Client: What surface of the target does this binder cover?

Consultant: The target is a Velvet domain-containing protein from Trichoderma. The 93-residue helical minibinder covers strands rich in aromatic side chains, along with two loops, one bearing an arginine and the other a glutamate.

Client: Here is the target: MAVTQLMYHPTVQARVGQVLAPAITVGHPNMDPTAFYYFATPVLLSATGTVVEGLLQGNRAVTGMPINGGAAIQYTLTDLVILAPGTYYIRLDLYGMSTEGANLVAQTNPALVTVSN

And the starting binder: SAEEIKFEYFKNFVKNFPQAKKFFGKEGVDVNDPDVGDQVIDTVLKKFGKDQDAGKIKKLLKELDKADEDDDFEILMIVMTIAAHIVPILRNN

Predicted structure:
Amino acid sequence: MAVTQLMYHPTVQARVGQVLAPAITVGHPNMDPTAFYYFATPVLLSATGTVVEGLLQGNRAVTGMPINGGAAIQYTLTDLVILAPGTYYIRLDLYGMSTEGANLVAQTNPALVTVSN
Amino acid sequence: SAEEIKFEYFKNFVKNFPQAKKFFGKEGVDVNDPDVGDQVIDTVLKKFGKDQDAGKIKKLLKELDKADEDDDFEILMIVMTIAAHIVPILRNN
């Protein structure tokens, strides 16, 4: 799977219940010309890389926007909230949707997220 | 028709998407049943009805009811968007 990710150097940060900042932005080349659209699902991971359930809120099926005349797809996640303090990672799982269902086309490198009280 | 599009899409969604195949297979959903789309959606809303994506699915179902019956592309896009909101439910629950 191809992975394209903007590096987050400052770390994505928030207080519990506040929207994560800066907004997570990821792009990739258009990899599946048969897809009607793409979407991203953010996955919250613990500091040790295991999936954390129940703590991530916001739009979790974010539609990709075609850019560069359709040559690339960009995602901007602007409303994510984490409900407990801690150090986490967010990975985006990127899907193309076609008549054949959902096809996982890429997973981003996990981005570090720090959530404080 | 909306029913034919819903059936064909959710048949493929359950058949071809590994997380859906695993979850809905465990729940006893039959991909060859003409009602597979309704079974998938009803199962998700019953088990995960408080999930924020379940609320979005309910709204999309209303949009599907209002869709032009002759506009296959509109119907397919709504159906696919419903499926897209099922994905985070399965990954986060």

How do we compare its mutants?

Consultant: Each is judged against the parent, meaning the best design so far, and every mutation is in the binder. Structures and outcomes alike are a model's predictions, not laboratory measurements.

Client: After p.Tyr9Phe/p.Met80Phe/p.Thr81Lys, does the binder bind more or less avidly?

Consultant: More avidly, the prediction suggests, so this becomes the parent. Lacking the hydroxyl, Phe9 trades target Thr99 for the more hydrophobic Met97. Phe80 still lies against target Phe36, Tyr37, Met97 and Ser98. Positions 80 and 81 both lose backbone hydrogen bonds to target Tyr37, though Lys81 rests against it. Better nonpolar packing may be responsible, but no single mutation can take the credit here.

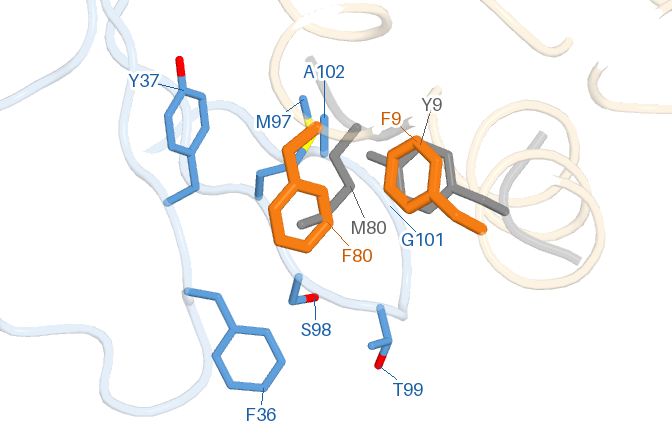
Mutations p.Met80Phe and p.Tyr9Phe near target Phe36, Tyr37 and Met97, with old side chains gray, new ones orange and target residues blue. Dashes in these pictures mark polar contacts in a single prediction; the description keeps to bonds found in a majority of the models.

Client: Rate p.Asn12Asp as a modification.

Consultant: Very harmful, most likely: no reliable complex is predicted. In the first helix, Asn12 hydrogen-bonds to the backbone of target Thr99 and touches Glu100. Aspartate lacks the amide donor and would put a negative charge beside that glutamate, either of which could explain the loss.

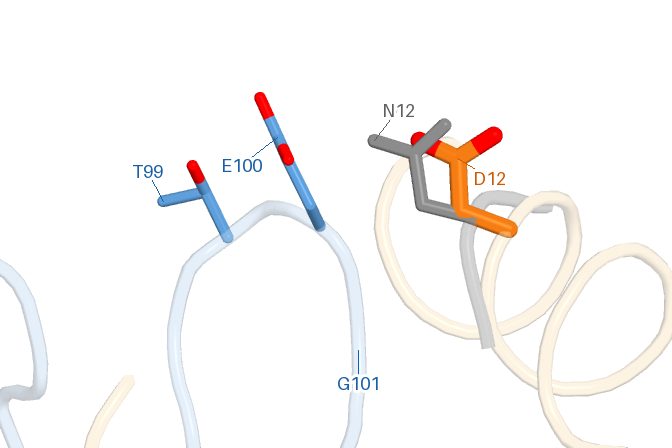
Mutation p.Asn12Asp beside target Thr99 and Glu100.

Client: With p.Phe13Leu/p.Asp51Tyr/p.Phe80Leu, is binding tightened or loosened?

Consultant: Greatly loosened, by the look of the model, which cannot place the binder with confidence. In the parent, Phe13 touches target Ala102, Asp51 pairs with target Arg60, and Phe80 covers the patch around target Tyr37. Removing two rings and a salt bridge may undermine three areas at once.

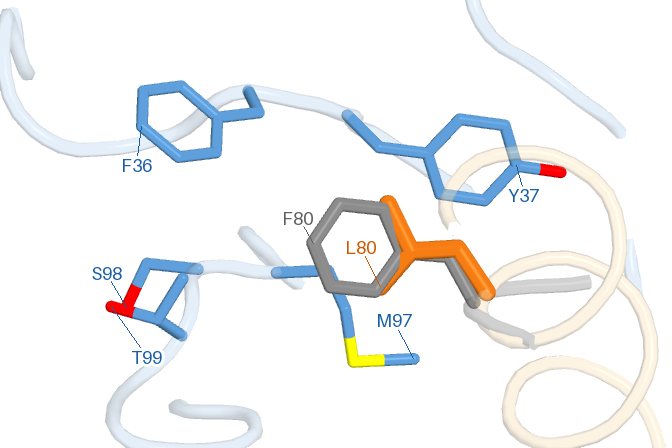
Mutation p.Phe80Leu, laid onto the parent's pose, near target Phe36, Tyr37 and Met97.

Client: Tell me whether p.Arg91Val affects binding.

Consultant: It seems to: predicted binding improves, and Val91 is carried forward. Arg91, late in the fifth helix, hydrogen-bonds to target Thr41 and Pro42, pairs with Asp93 and touches Val43. Valine keeps only the Val43 contact. Perhaps those polar bonds do not repay the cost of immobilizing and desolvating a long, charged side chain.

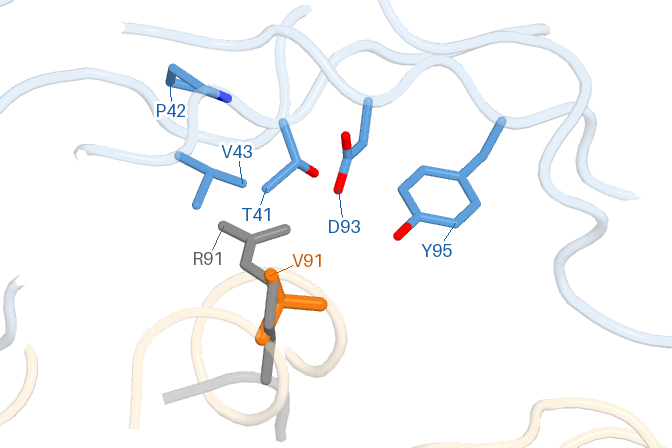
Mutation p.Arg91Val near target Thr41, Val43 and Asp93.

Client: I'm worried p.Asn12Tyr/p.Asp51Glu/p.Phe80Arg might wreck binding. Should I be?

Consultant: Yes, binding is predicted to worsen sharply, with no dependable arrangement. Tyrosine replaces the small amide bonded to target Thr99, glutamate lengthens a partner of target Arg60, and arginine brings charge to the largely hydrophobic patch around target Phe36. The first and last look most damaging, though neither is isolated.

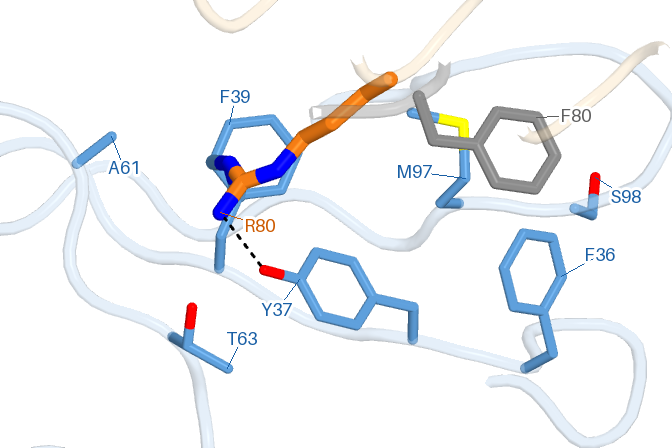
Mutation p.Phe80Arg near target Phe36, Tyr37 and Phe39.

Client: True or false: p.Gln52Tyr would cost some binding.

Consultant: True, binding drops in the model. From the fourth helix, Gln52 hydrogen-bonds to the backbone of target Leu56 and Gly58. Tyrosine merely leans on target Gly58 and Asn59, suggesting that this loop is better held by an amide than covered by a ring.

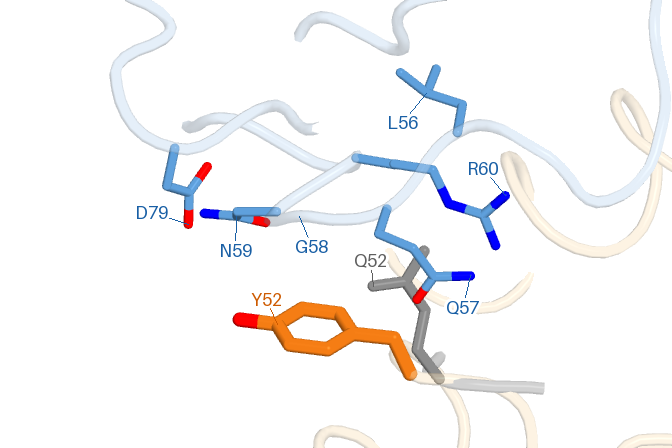
Mutation p.Gln52Tyr beside target residues Leu56 through Arg60.

Client: After p.Phe9Thr/p.Phe13Asn/p.Ala84Ile, is binding more or less avid?

Consultant: Far less avid, it seems, with no convincing complex predicted. The binder gives up the rings that cover target Met97, Thr99, Gly101 and Ala102. Isoleucine may also crowd target Phe39, which little Ala84 already reaches.

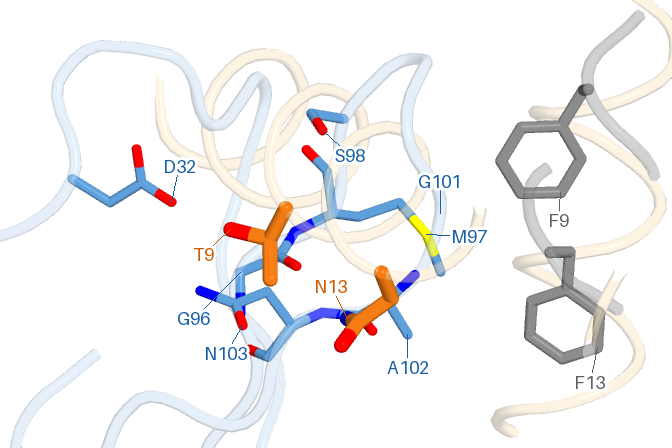
Mutations p.Phe9Thr and p.Phe13Asn, laid onto the parent's pose, near target Met97, Gly101 and Ala102.

Client: How would you rate p.Phe80Asn/p.Val87Leu/p.Ile89Thr?

Consultant: Severely harmful, by prediction, leaving the binder's placement uncertain. Small, polar asparagine probably cannot replace Phe80 against target Phe36, Tyr37 and Met97. Leucine may fit target Phe39 and Tyr95 less well than Val87 does. Ile89 only grazes target Arg60, so contacts say little about its part.

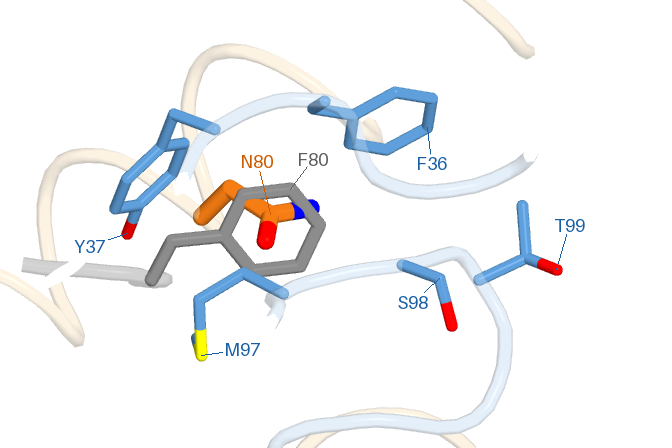
Mutation p.Phe80Asn near target Phe36, Tyr37 and Met97.

Client: Does p.Phe9Tyr tighten or loosen binding?

Consultant: It loosens it, going by the model. Both rings meet target Met97, Thr99 and Gly101, so the contacts do not explain the difference. The hydroxyl may be costly to bury without a hydrogen-bond partner.

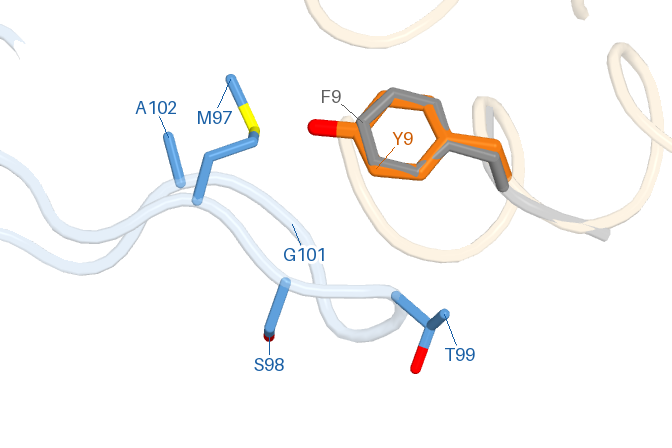
Mutation p.Phe9Tyr beside target Met97, Thr99 and Gly101.

Client: Tell me whether p.Phe80Met/p.Val87Phe/p.Val91Arg changes binding.

Consultant: It seems to: computed binding weakens greatly, and no trustworthy complex emerges. Met80 and Arg91 both make target contacts in the starting design, so suspicion falls on Phe87, perhaps too bulky for valine's place against target Phe39 and Tyr95. Undoing the favorable Val91 probably adds to the loss.

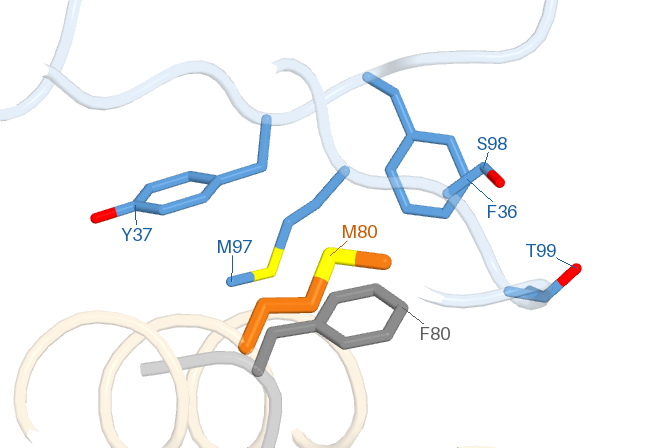
Mutation p.Phe80Met near target Phe36, Tyr37 and Met97.

Client: Should I worry that p.Phe17Trp/p.Asp53Met/p.His85Met might wreck binding?

Consultant: Binding is predicted to worsen, yes. Trp17 keeps target Tyr95 but loses Ala102. Met53 touches target Arg60 without aspartate's salt bridge, while Met85 retains histidine's contact with target Ala61. The lost charge pair is one plausible cause, and binder Gln52 also loses its bond to target Leu56.

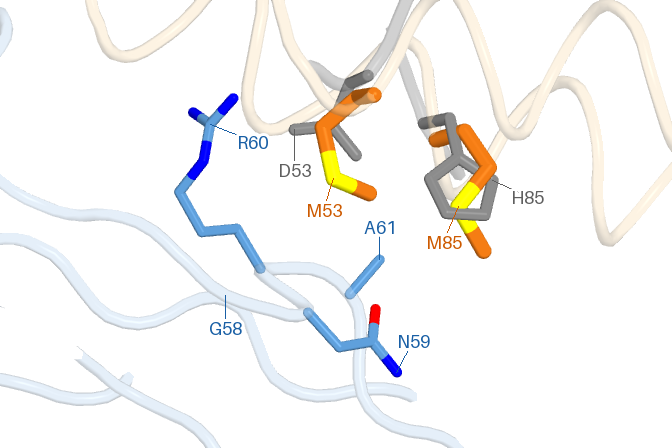
Mutations p.Asp53Met and p.His85Met near target Arg60 and Ala61.

Client: True or false: p.Glu8Asn/p.Val79Leu/p.Pro88Thr would cost some binding.

Consultant: False; predicted binding is about the same, and the parent stays. Positions 8 and 79 have little or no target contact either way. Thr88 keeps proline's packing against target Thr41 and Arg60 and hydrogen-bonds to both. However, binder Phe9 loses its target contacts, so gains and losses may cancel.

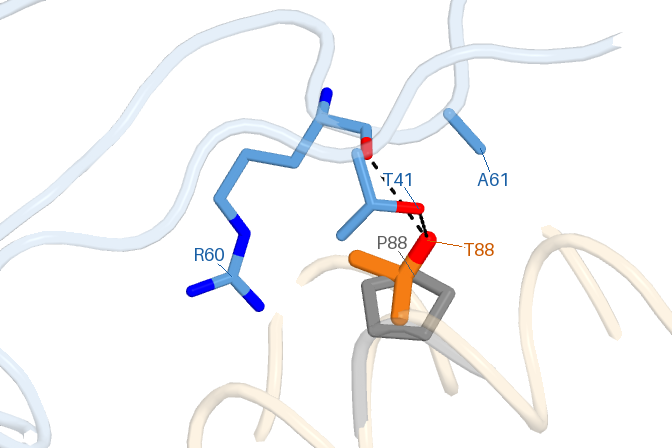
Mutation p.Pro88Thr near target Thr41, Arg60 and Ala61.

Client: After p.Phe80Met/p.His85Arg/p.Pro88Val, does it bind more or less avidly?

Consultant: More avidly, the model suggests, and all three mutations pass into the new parent. Met80 preserves phenylalanine's contacts. The longer Arg85 still touches target Ala61 and adds a hydrogen bond to Asn59. Val88 trades target Thr41 for Ala61, keeps Arg60, and may suit a helix better than proline. Elsewhere, binder Asn16 gains a hydrogen bond to target Glu100. The contributions cannot be separated.

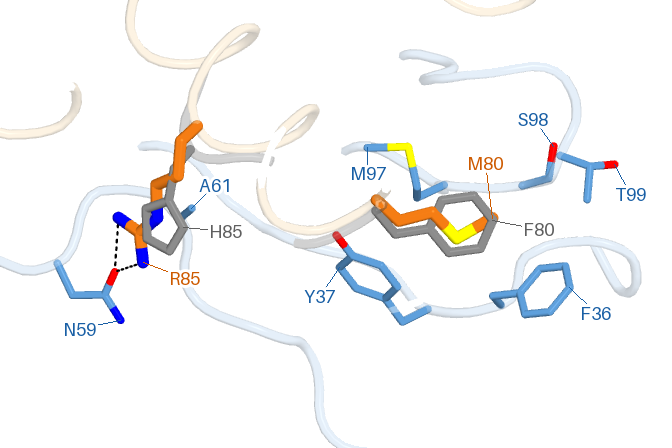
Mutations p.Phe80Met and p.His85Arg near target Tyr37, Asn59, Ala61 and Met97.

Client: Rate p.Phe9Tyr/p.Phe13Tyr/p.Val87Met for me.

Consultant: Very harmful, in the model's view. Tyr9 keeps its contacts, but Tyr13 loses target Gly101, and binder Asn12 and Asn16 lose their bonds to the backbone of target Thr99 and Glu100. Met87 adds target Ala102 to valine's partners. The first helix appears to lose much of its grip on that target loop, though any of the three mutations could contribute.

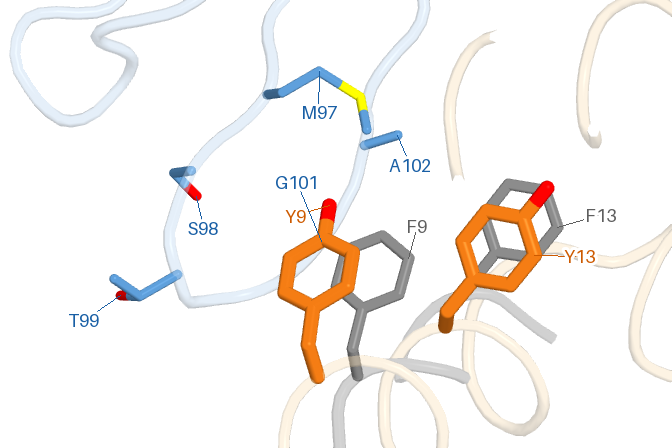
Mutations p.Phe9Tyr and p.Phe13Tyr near target Met97, Thr99 and Gly101.

Client: With p.Arg85His/p.Val88Thr/p.Asn92Gln, is binding tightened or loosened?

Consultant: Loosened, by the look of the prediction. His85 loses the bond to target Asn59 and only brushes Ala61. Thr88 also lets go of target Ala61, while bonding to Thr41 and the Arg60 backbone. Position 92, previously marginal, bonds to the backbone of target Pro42. The extra hydrogen bonds apparently fail to offset the weaker hold around target Asn59 and Ala61.

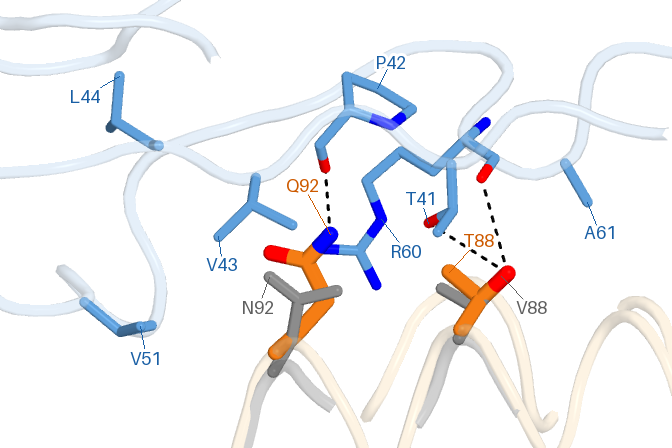
Mutations p.Asn92Gln and p.Val88Thr near target Thr41, Pro42 and Arg60.

Client: Tell me whether p.Phe17Ile matters to binding.

Consultant: It seems to: modelled binding weakens greatly. Phe17 reaches from a binder loop to target Tyr95 and Ala102, whereas isoleucine keeps only Ala102. Binder Asn16 and Met80 each lose a hydrogen bond too, so the branched side chain may both forfeit aromatic packing and disturb the wider fit.

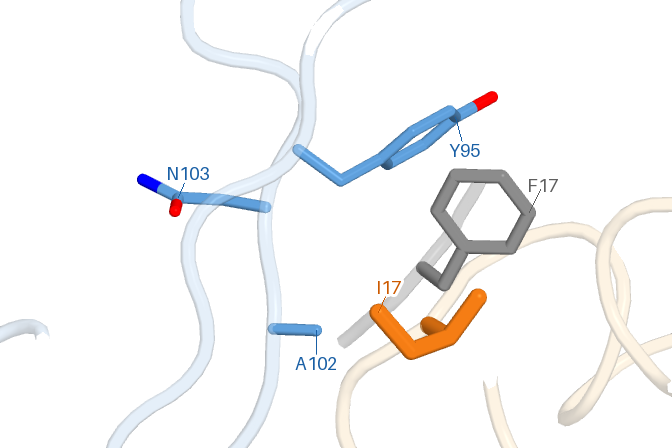
Mutation p.Phe17Ile near target Tyr95, Ala102 and Asn103.

Client: I'm worried about p.Phe17His. Should I be?

Consultant: No, it is expected to leave binding about the same, and the parent keeps Phe17. Histidine still lies against target Tyr95 and hydrogen-bonds to the Ala102 backbone. A flat ring of similar size seems sufficient, even a polar one.

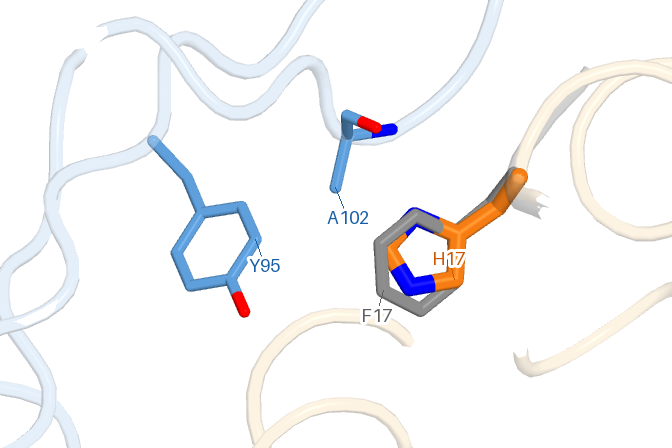
Mutation p.Phe17His beside target Tyr95 and Ala102.

Client: True or false: p.Phe17Asp would cost some binding.

Consultant: True, predicted binding falls. Aspartate loses target Tyr95 and scarcely reaches Ala102, again consistent with a preference for a ring. Yet the drop is smaller than with isoleucine, so hydrophobicity alone is a poor guide here.

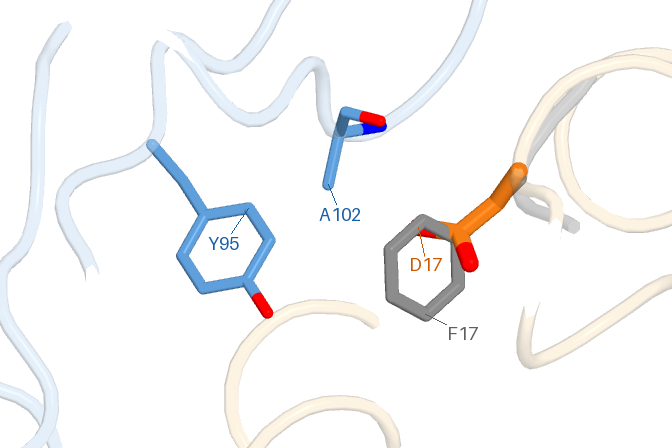
Mutation p.Phe17Asp near target Tyr95 and Ala102.

Client: After p.Asp51Glu/p.Val91Ile/p.Asn93Leu, is binding more or less avid?

Consultant: Apparently neither; computed binding looks unchanged, and the parent stands. Glu51 loses the salt bridge to target Arg60, Ile91 firms up valine's faint contact with target Thr41, and position 93 still only skims target Glu53. These effects may be small, or may balance.

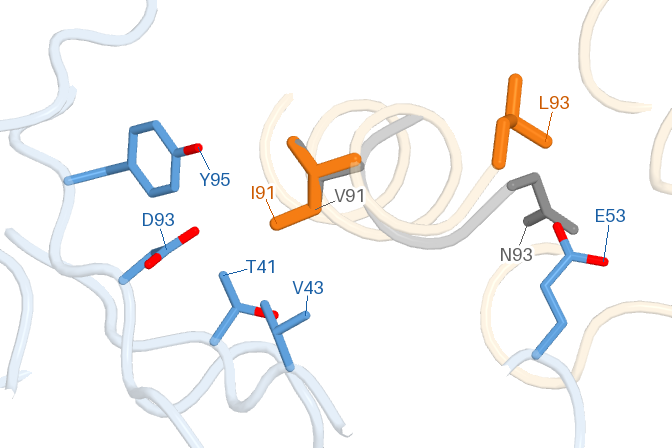
Mutations p.Val91Ile and p.Asn93Leu near target Thr41, Val43 and Glu53.

Client: Which design is best overall?

Consultant: The one carrying p.Tyr9Phe/p.Thr81Lys/p.His85Arg/p.Pro88Val/p.Arg91Val, with position 80 back at methionine. It is predicted to bind far better than the start, through a confidently modelled interface.

Its sequence is: SAEEIKFEFFKNFVKNFPQAKKFFGKEGVDVNDPDVGDQVIDTVLKKFGKDQDAGKIKKLLKELDKADEDDDFEILMIVMKIAARIVVILVNN

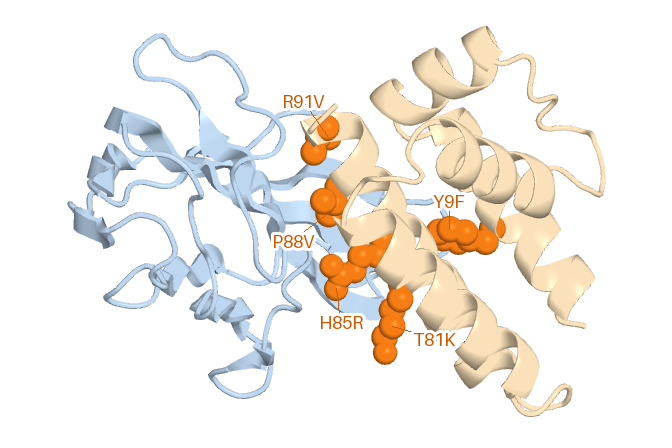
The whole final complex, with the target pale blue, the binder pale orange and side chains that differ from the start as orange spheres.

Client: So what does this target want from a binder?

Consultant: The predictions favor a hydrophobic helix face across the target's strands. Binder Phe73, Leu76 and Met77 cover target Phe36, methionine or phenylalanine at 80 spans target Tyr37 and Met97, and compact Ala84 and Val87 meet target Phe39. Valine is preferred to arginine at binder position 91.

Around the target's Glu100 loop, they favor phenylalanine at binder positions 9 and 13, asparagines at 12 and 16 to bond to the backbone, and phenylalanine or histidine at 17 against target Tyr95. At the target's Arg60 loop, they favor binder Gln52 for backbone bonding and Arg85 together with Val88. Binder Asp51 and Asp53 supply opposite charge, though the bridge from 51 appears dispensable.

Single mutations argue against tyrosine at 9 or 52, aspartate at 12, and isoleucine or aspartate at 17. Combined mutations suggest, less firmly, avoiding polar side chains at 80 and extra bulk at 84 or 87. Added hydrogen bonds do not reliably improve predicted binding when close packing is given up for them.